Engineer: A tryptophan stands out near the C-terminus of our target, a putative thioesterase domain-containing protein from Motiliproteus.

The target sequence is: MDTKAQIEQFQQFIHQQIPLTNHMGFAGIDYDGRDLAFELALDANHNDKGTAFAGALSAGANLCGWGAITLLLQSEQQPYDVVIRDSRLEYILPVTRDFRLQTRMPDSEQLQAFVERLRERGKARCDLEVEVIEAGNCCFRFSGSYVALRKKDWR

The starting minibinder, 67 residues long, is: MEGHSAEEIEKLRELLRDNADYLHKYFKDEGLKGDDSPVVQNYIVGQIQQKFPNFTPEEIRAAILAQ

Backbone model:
């Protein structure tokens, strides 16, 4: 599938199925086959001080990590669900302008092991990070632990 | 299960019996359980509750564990 078409389908899906995403100021989505990035407008996500609201950073990062795993698993023969197990958030420096949430996925060997375990056992854990860097400084770091599991047909 | 008709209870139990191997895997198999066990179990209970919205999560979990 063409990467541009994949991104467009993903964006349409989240805006239709996850109503909050319509209020998150999406200005762009990039995907390179492993890592996902969201470009978000500060105007939709600012706090009472004019910098990025911590809750917007956490919601955006959670979604971004979920999205990266969801896109990774689109090529699988069976459908999977992805749910977050837990996360840790570090608010290091203020985010002062339009910002980019960028995943840092495990390397290719670790991702292959994740997919193989998922196929074998029907569930597997994937840990990843999402960061915001502004002017060369890490301002925000999200560490997420996600579980993928085989989608169950409850008939 | 108090407050439910016999028909409702039997429909839930039939679903659980039809999927007993799957449910055993995530709720009773200690070798497959891990630190992510609560999130997986809660997700599964939630999916069952979508089909049986008159049962609480606690009732559904108890029915799973009873079989």
């Amino acid at each position: 599938m063409d990467t541009k078409a994949q991104i467009e389908q993903f964006q349409q899906f989240i805006h239709q199925q996850i109503p909050l995403t319509n209020h998150m100021g999406f200005a762009g989505i990039d995907y390179d086959g492993r890592d996902l990035a969201f470009e978000l407008a500060l105007d939709a996500n600012h706090n009472d001080k004019g910098t990025a609201f911590a809750g917007a950073l956490s919601a955006g990062a959670n979604l971004c990590g979920w999205g990266a795993i969801t896109l990774l698993l689109q090529s699988e023969q069976q459908p999977y669900d992805v749910v977050i197990r837990d996360s840790r958030l570090e608010y290091i420096l203020p985010v002062t302008r339009d910002f980019r949430l960028q995943t840092r996925m495990p390397d290719s060997e670790q991702l292959q092991a994740f997919v193989e375990r998922l196929r074998e056992r029907g569930k597997a854990r994937c840990d990843l990070e999402v960061e915001v860097i502004e002017a060369g400084n890490c301002c925000f770091r999200f560490s997420g632990s996600y579980v993928a599991l085989r989608k169950k047909d409850w008939r | 299960m108090e407050g439910h008709s016999a028909e409702e209870i039997e429909k839930l139990r039939e679903l659980l019996r039809d999927n007993a191997d799957y449910l055993h895997k995530y709720f009773k198999d200690e070798g497959l359980k891990g630190d992510d066990s609560p999130v997986v179990q809660n997700y599964i209970v939630g999916q069952i509750q979508q089909k049986f919205p008159n049962f609480t999560p606690e009732e559904i979990r108890a029915a799973i564990l009873a079989q």

How do they meet?

Analyst: These structures and outcomes are all model predictions, with nothing measured in an assay. That tryptophan, the target's W154, is surrounded by L15, N19 and Y22 from binder helix 1 and I44, Q47, I48 and K51 from helix 2. Helix 2 also crosses the target's strands, where V83, V147 and L149 lie among charged residues such as D81, R85 and K123. The binder's loop passes the target's R121.

Engineer: Every mutation is in the binder, and each trial is compared with the incumbent, the best design so far. What happens with L23A and I44V?

Analyst: Predicted affinity falls sharply. I44 rests against the target's W154 and L23 grazes it, but the variant has no reliable binding pose. Shortening both may hollow out the tryptophan's hydrophobic seat.

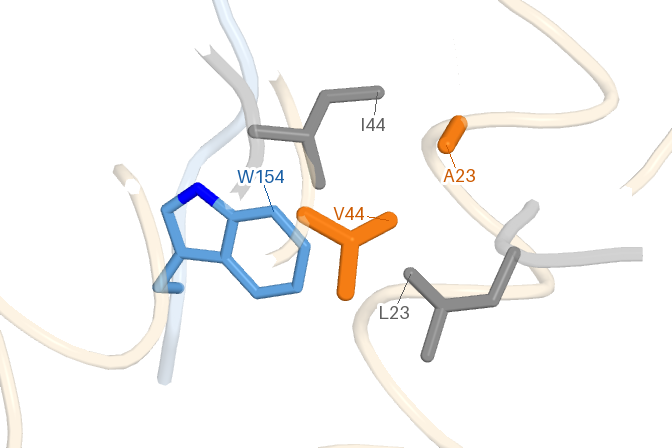
L23A and I44V, overlaid on the earlier pose near W154, with old side chains gray, new ones orange and target residues blue. The close-ups each come from a single predicted structure, whose polar contacts are dashed; the text goes by what most predictions agree on, which may be fewer bonds.

Engineer: What about L15Q with Q47D?

Analyst: The pair ranks level with the incumbent, which stays. Both new residues still touch W154. D47 loses the glutamine's hydrogen bond to it and sits near the target's like-charged D81, while binder Y22 gains a hydrogen bond to the backbone of R150. Gains and losses may cancel.

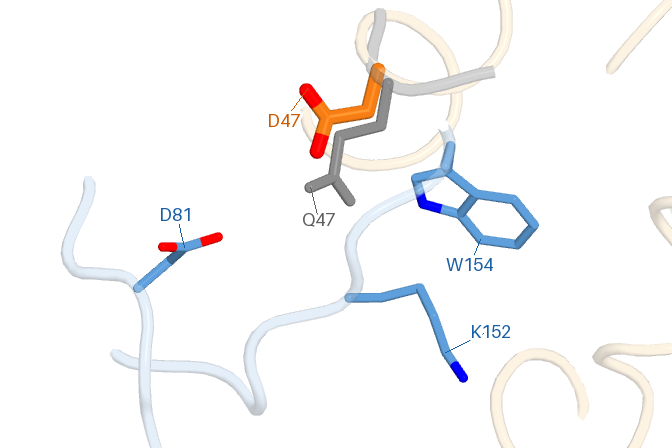
Q47D beside target D81, K152 and W154.

Engineer: And Y43F with K51E?

Analyst: Computed binding goes up, making this the incumbent. In helix 2, F43 gives up the tyrosine's hydrogen bond to D81 but keeps its ring against D81, V83 and L149. Position 51 trades contact with W154 for a salt bridge to R155. A less polar ring and a complementary charge both make sense here, though neither is tested alone.

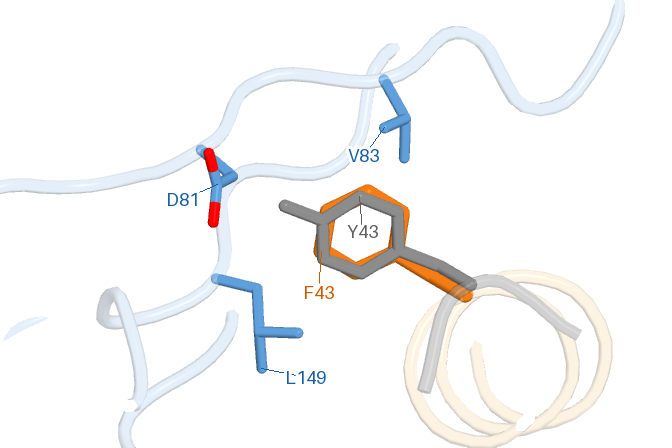
Y43F with target D81, V83 and L149.

Engineer: On that background, how do D36S and Q47F fare?

Analyst: They score far below the incumbent. Binder D36 pairs with the target's K123 and touches V147, while Q47 hydrogen-bonds to W154. Serine lacks the charge and phenylalanine the polar group, which may be why the model cannot place the variant with confidence.

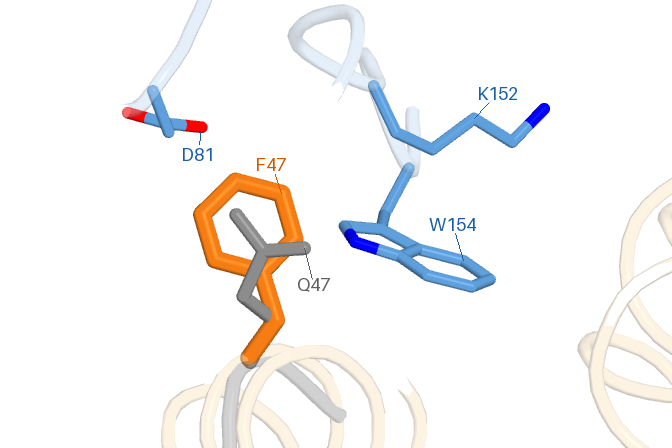
Q47F overlaid on the earlier pose, near target D81, K152 and W154.

Engineer: What do Y26N in helix 1 and L32G in the loop do?

Analyst: They are expected to reduce affinity. Y26 hydrogen-bonds to the backbone of R121 and lies against K123 and L149, whereas asparagine only brushes K123. Glycine gives up L32's hold on R121 and K123. The smaller residues probably leave this edge of the site poorly covered.

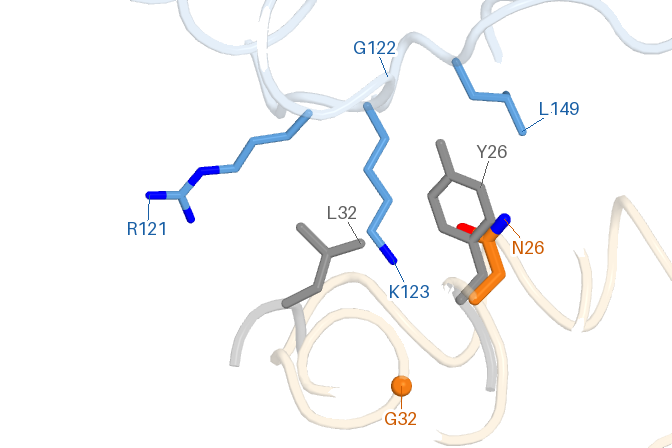
Y26N and L32G with target R121, G122, K123 and L149.

Engineer: Suppose we take D36V and F43R.

Analyst: That ranks far lower, and its pose is uncertain. Valine cannot make D36's salt bridge to K123. Arginine could in principle pair with D81, but it also brings charge to the greasy V83 and L149, where F43's ring lies.

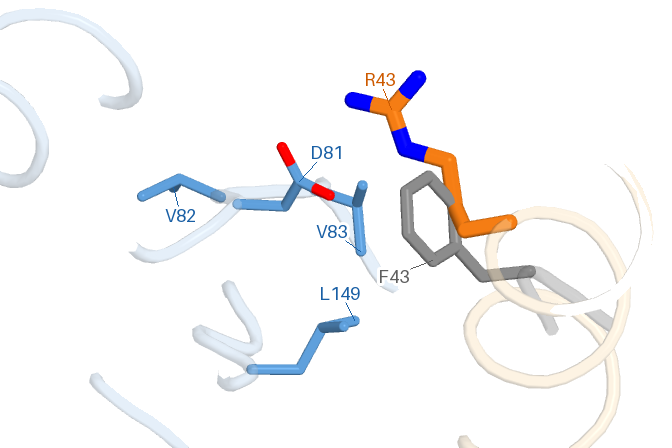
F43R near target D81, V83 and L149.

Engineer: And L23Q with F43E?

Analyst: Computed binding goes down steeply, with no dependable pose. L23, now against W154, and F43 both supply hydrophobic contact. Polar replacements presumably suit those surfaces badly, and glutamate may also repel the target's D81.

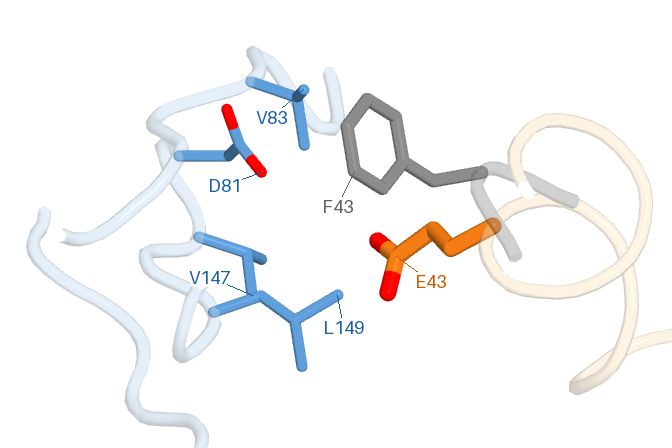
F43E overlaid on the earlier pose, with target D81, V83, V147 and L149.

Engineer: Where do Y26E and V40N land?

Analyst: Far below the incumbent. Binder Y26 and V40 both cover K123 and L149, and the variant finds no convincing placement. An acid near a lysine sounds attractive, but lysine also has a long hydrocarbon stem, and this patch seems to prefer nonpolar cover.

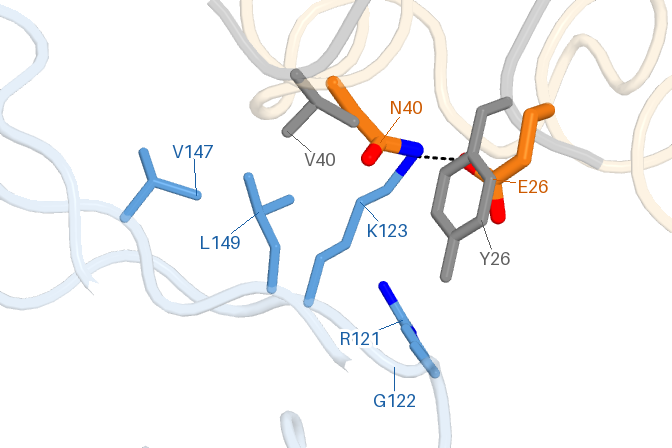
Y26E and V40N around target K123, V147 and L149.

Engineer: How about D35Q and Q47S, both in helix 2?

Analyst: Predicted affinity falls a long way, and the binding mode is unresolved. D35 forms salt bridges with R85 and R125, which neutral glutamine cannot do. Serine is probably too short to copy Q47's contact with W154. Either loss could be responsible.

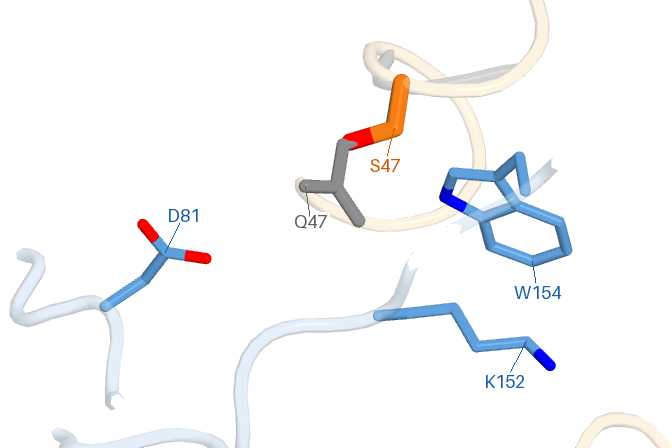
Q47S overlaid on the earlier pose, beside target D81, K152 and W154.

Engineer: What comes of L23V and F43Q?

Analyst: They rank lower. V23 still reaches W154. Q43 hydrogen-bonds to D81 and touches L149, but leaves V83. The new polar contact may be poor compensation for the ring's broad hydrophobic face.

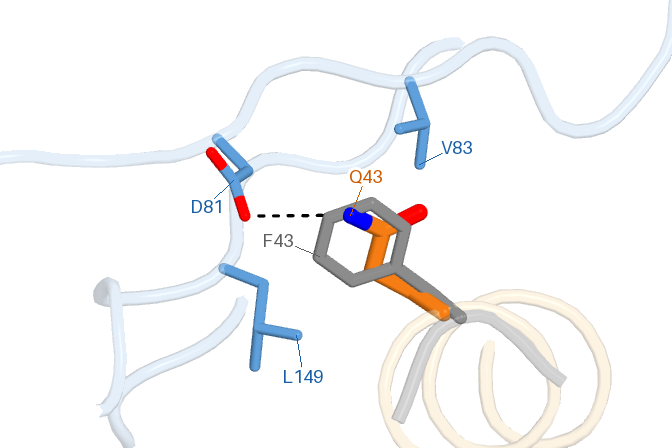
F43Q with target D81, V83 and L149.

Engineer: And removing hydroxyls from helix 1, with Y22F and Y26F?

Analyst: Computed binding is about unchanged, so the tyrosines stay. F22 keeps contact with K152 and W154. F26 loses the hydrogen bond to R121's backbone and the contact with L149, but lies against G122 and K123. The rings appear to matter more than their hydroxyls.

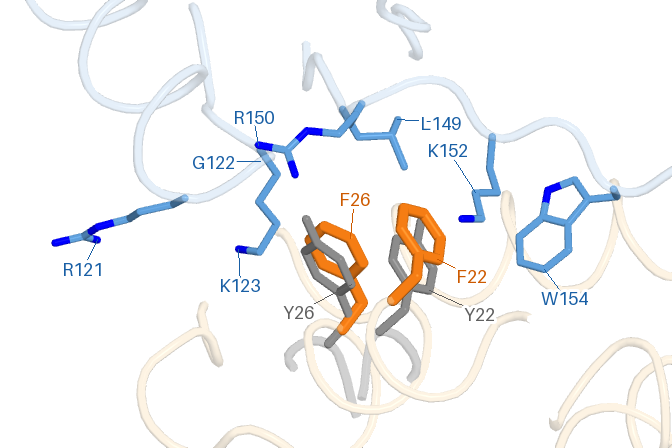
Y22F and Y26F with target R121, G122, K123, L149, K152 and W154.

Engineer: How do other rings do, with Y22H and F43W?

Analyst: This variant scores below the incumbent. H22 retains K152 and W154, while W43 keeps F43's partners and adds a hydrogen bond to D81. Those contacts do not explain the drop. Ring size or polarity may matter.

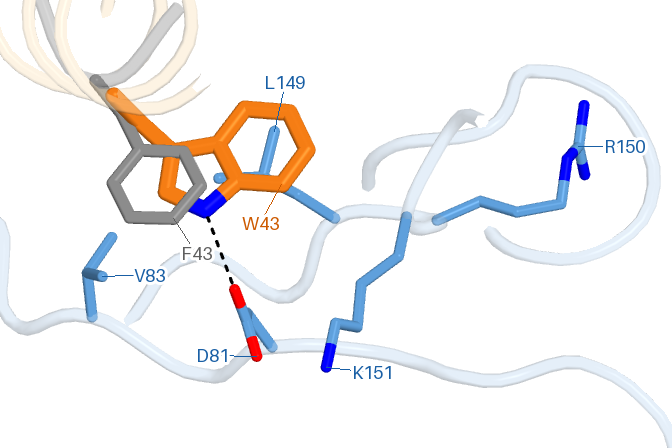
F43W near target D81, V83 and L149.

Engineer: What about E30D and K33D in the loop?

Analyst: Predicted affinity rises, and both mutations are carried forward. Neither old residue has a lasting target contact, nor does D30, and D33 only skims K123. Elsewhere, Y22 gains a hydrogen bond to R150's backbone and E51 loses its salt bridge. Direct contacts explain little, though a more negative loop plausibly suits this basic surface.

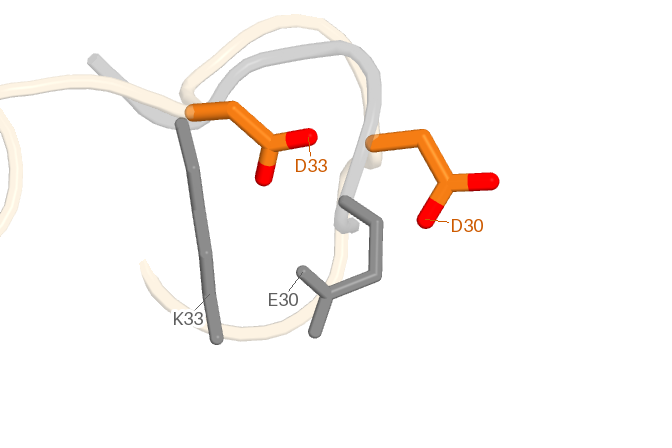
E30D and K33D, with no target residue close enough to be drawn.

Engineer: From there, what do Y22E and F43M give?

Analyst: A much lower rank. E22 forms a salt bridge with K152 but loses the tyrosine's contacts with R150 and W154. M43 keeps F43's partners and adds V147. Losing the ring beside W154 is a likely cost, although flexible methionine may also fit less snugly.

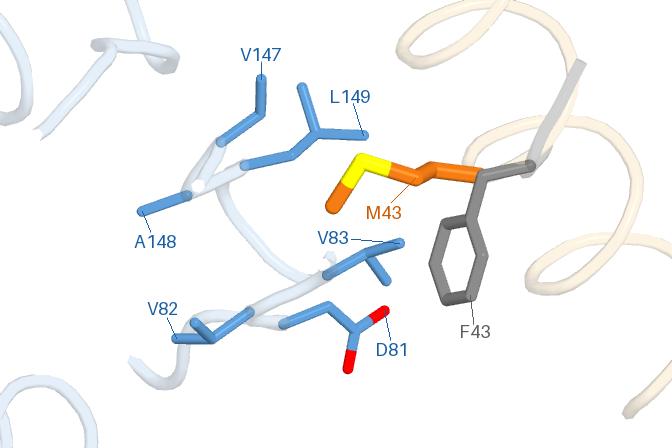
F43M among target D81, V83, V147 and L149.

Engineer: And F43S with Q47E?

Analyst: The pair is expected to reduce affinity greatly. S43 hydrogen-bonds to D81 but abandons V83 and L149. E47 keeps its hydrogen bond to W154 and adds another to K152's backbone, while sitting near the negative D81. Since the similarly placed D47 was tolerated earlier, I suspect the missing ring more.

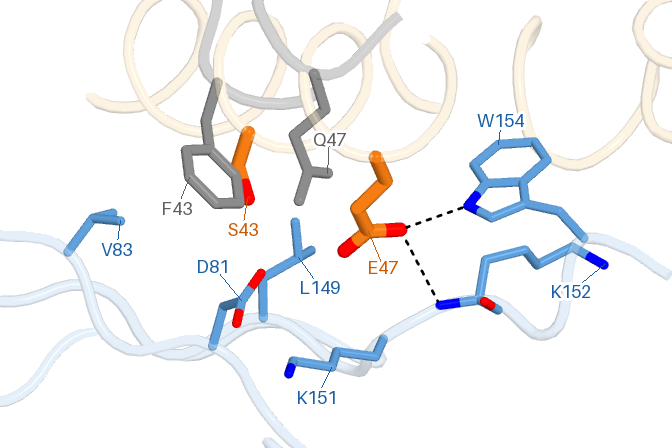
F43S and Q47E with target D81, V83, L149, K152 and W154.

Engineer: What is the result for L15I and Y22K?

Analyst: Computed binding goes far down. I15 touches W154 as leucine does. K22 keeps W154, but leaves R150 and K152 for R155 and hydrogen-bonds to its backbone, while binder N19 loses its hydrogen bond to K152. A positive side chain probably sits poorly among these basic residues.

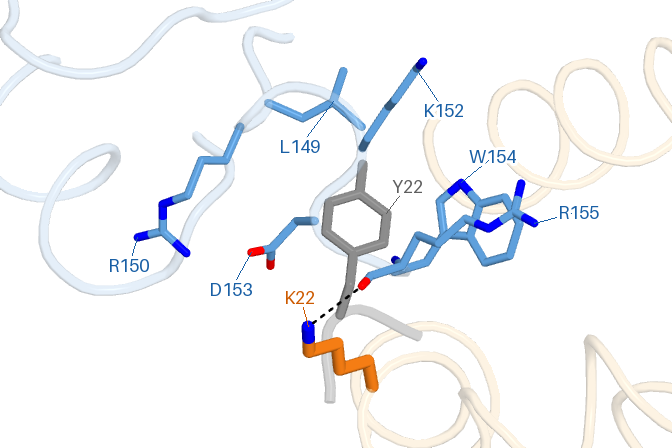
Y22K beside target R150, K152, W154 and R155.

Engineer: How do D36E and F43L compare?

Analyst: They score well below the incumbent, a large loss. Position 36 keeps R125 and V147, switching its salt bridge from R85 to K123, and L43 touches the same residues as F43. Y22 also loses R150. Such similar contacts hardly explain the size of the fall, so precise length and shape may count.

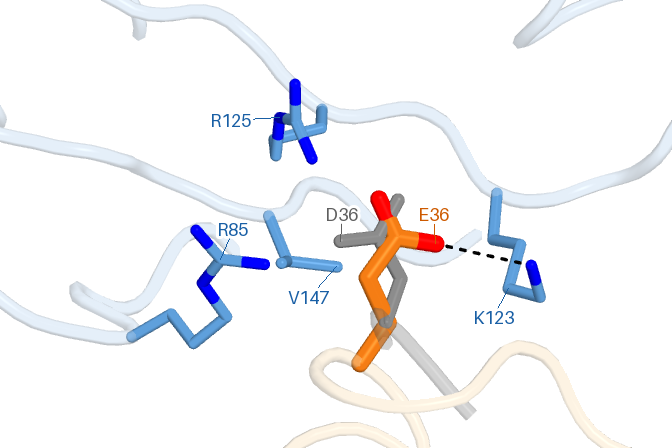
D36E with target R85, K123, R125 and V147.

Engineer: And K25Q with L32D?

Analyst: That ranks higher and becomes the incumbent. In helix 1, K25 sits near the like-charged R150, whereas Q25 hydrogen-bonds to it and to R121's backbone. In the loop, L32 only grazes R121, whereas D32 forms salt bridges with R117 and R121. Relieved repulsion and new charge pairing could both contribute.

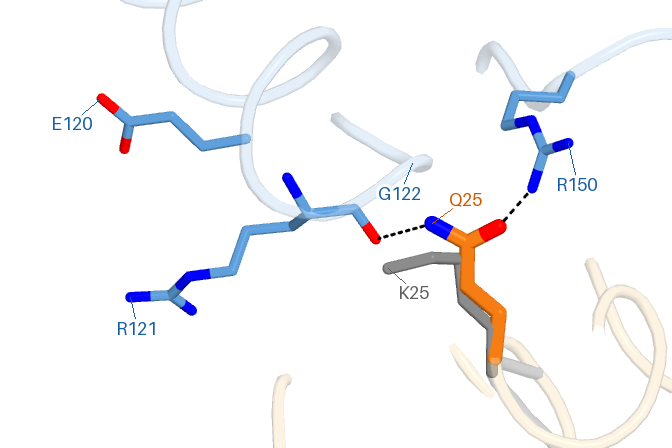
K25Q near target R121, G122 and R150.

Engineer: What do R13F and G31E change?

Analyst: Predicted affinity holds about steady, and the incumbent stays. Neither position, in helix 1 or the loop, keeps a target contact before or after. Binder D33 loses a salt bridge with R117 that it makes in the incumbent. Extra negative charge evidently does not guarantee a gain.

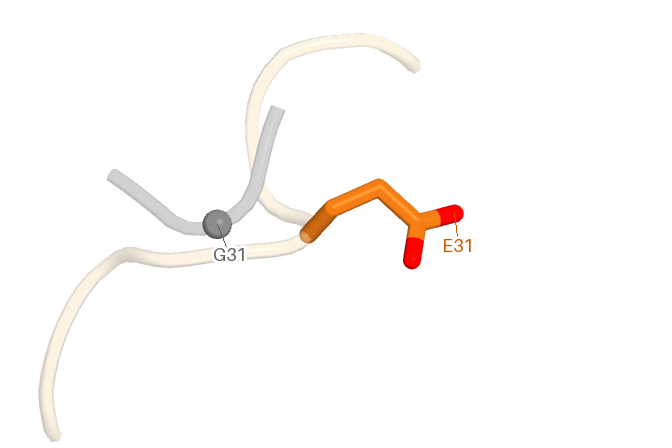
G31E, with no target residue near enough to be drawn.

Engineer: Which design comes out best overall?

Analyst: The one carrying K25Q, E30D, L32D, K33D, Y43F and K51E. It scores far above the start, and its predicted interface is confident.

Its sequence is: MEGHSAEEIEKLRELLRDNADYLHQYFKDDGDDGDDSPVVQNFIVGQIQQEFPNFTPEEIRAAILAQ

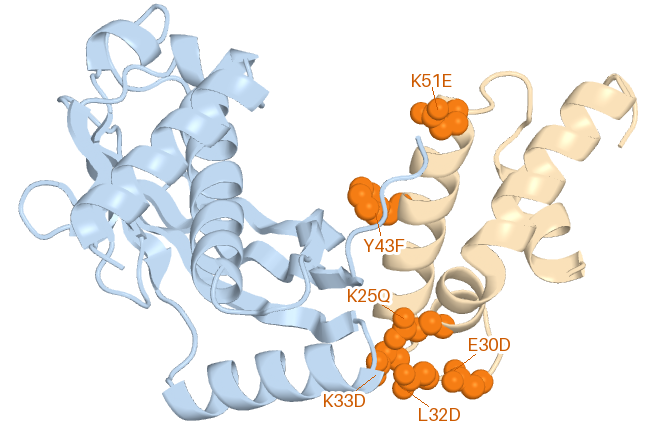
The final complex, with the target pale blue, the binder pale orange and the side chains that differ from the start as orange spheres.

Engineer: So what does this target want from a binder?

Analyst: With the caution that every mutation comes paired, the predictions favor a largely hydrophobic cradle for the target's W154, built from binder L15, Y22, L23, I44 and I48, with N19, Q47 and E51 at its polar rim. They favor phenylalanine at 43 over V83 and L149, tyrosine or phenylalanine at 22 and 26, and nonpolar V40 against K123 and L149.

Around that core, they favor aspartates at 32 and 33 facing the target's R117 and R121, aspartates at 35 and 36 near R85 and R125, and neutral glutamine at 25 beside R150. They disfavor lysine near the basic patches, smaller side chains at 23 and 44 together, and trading an interface ring for a polar or charged residue, even one that gains a hydrogen bond or salt bridge.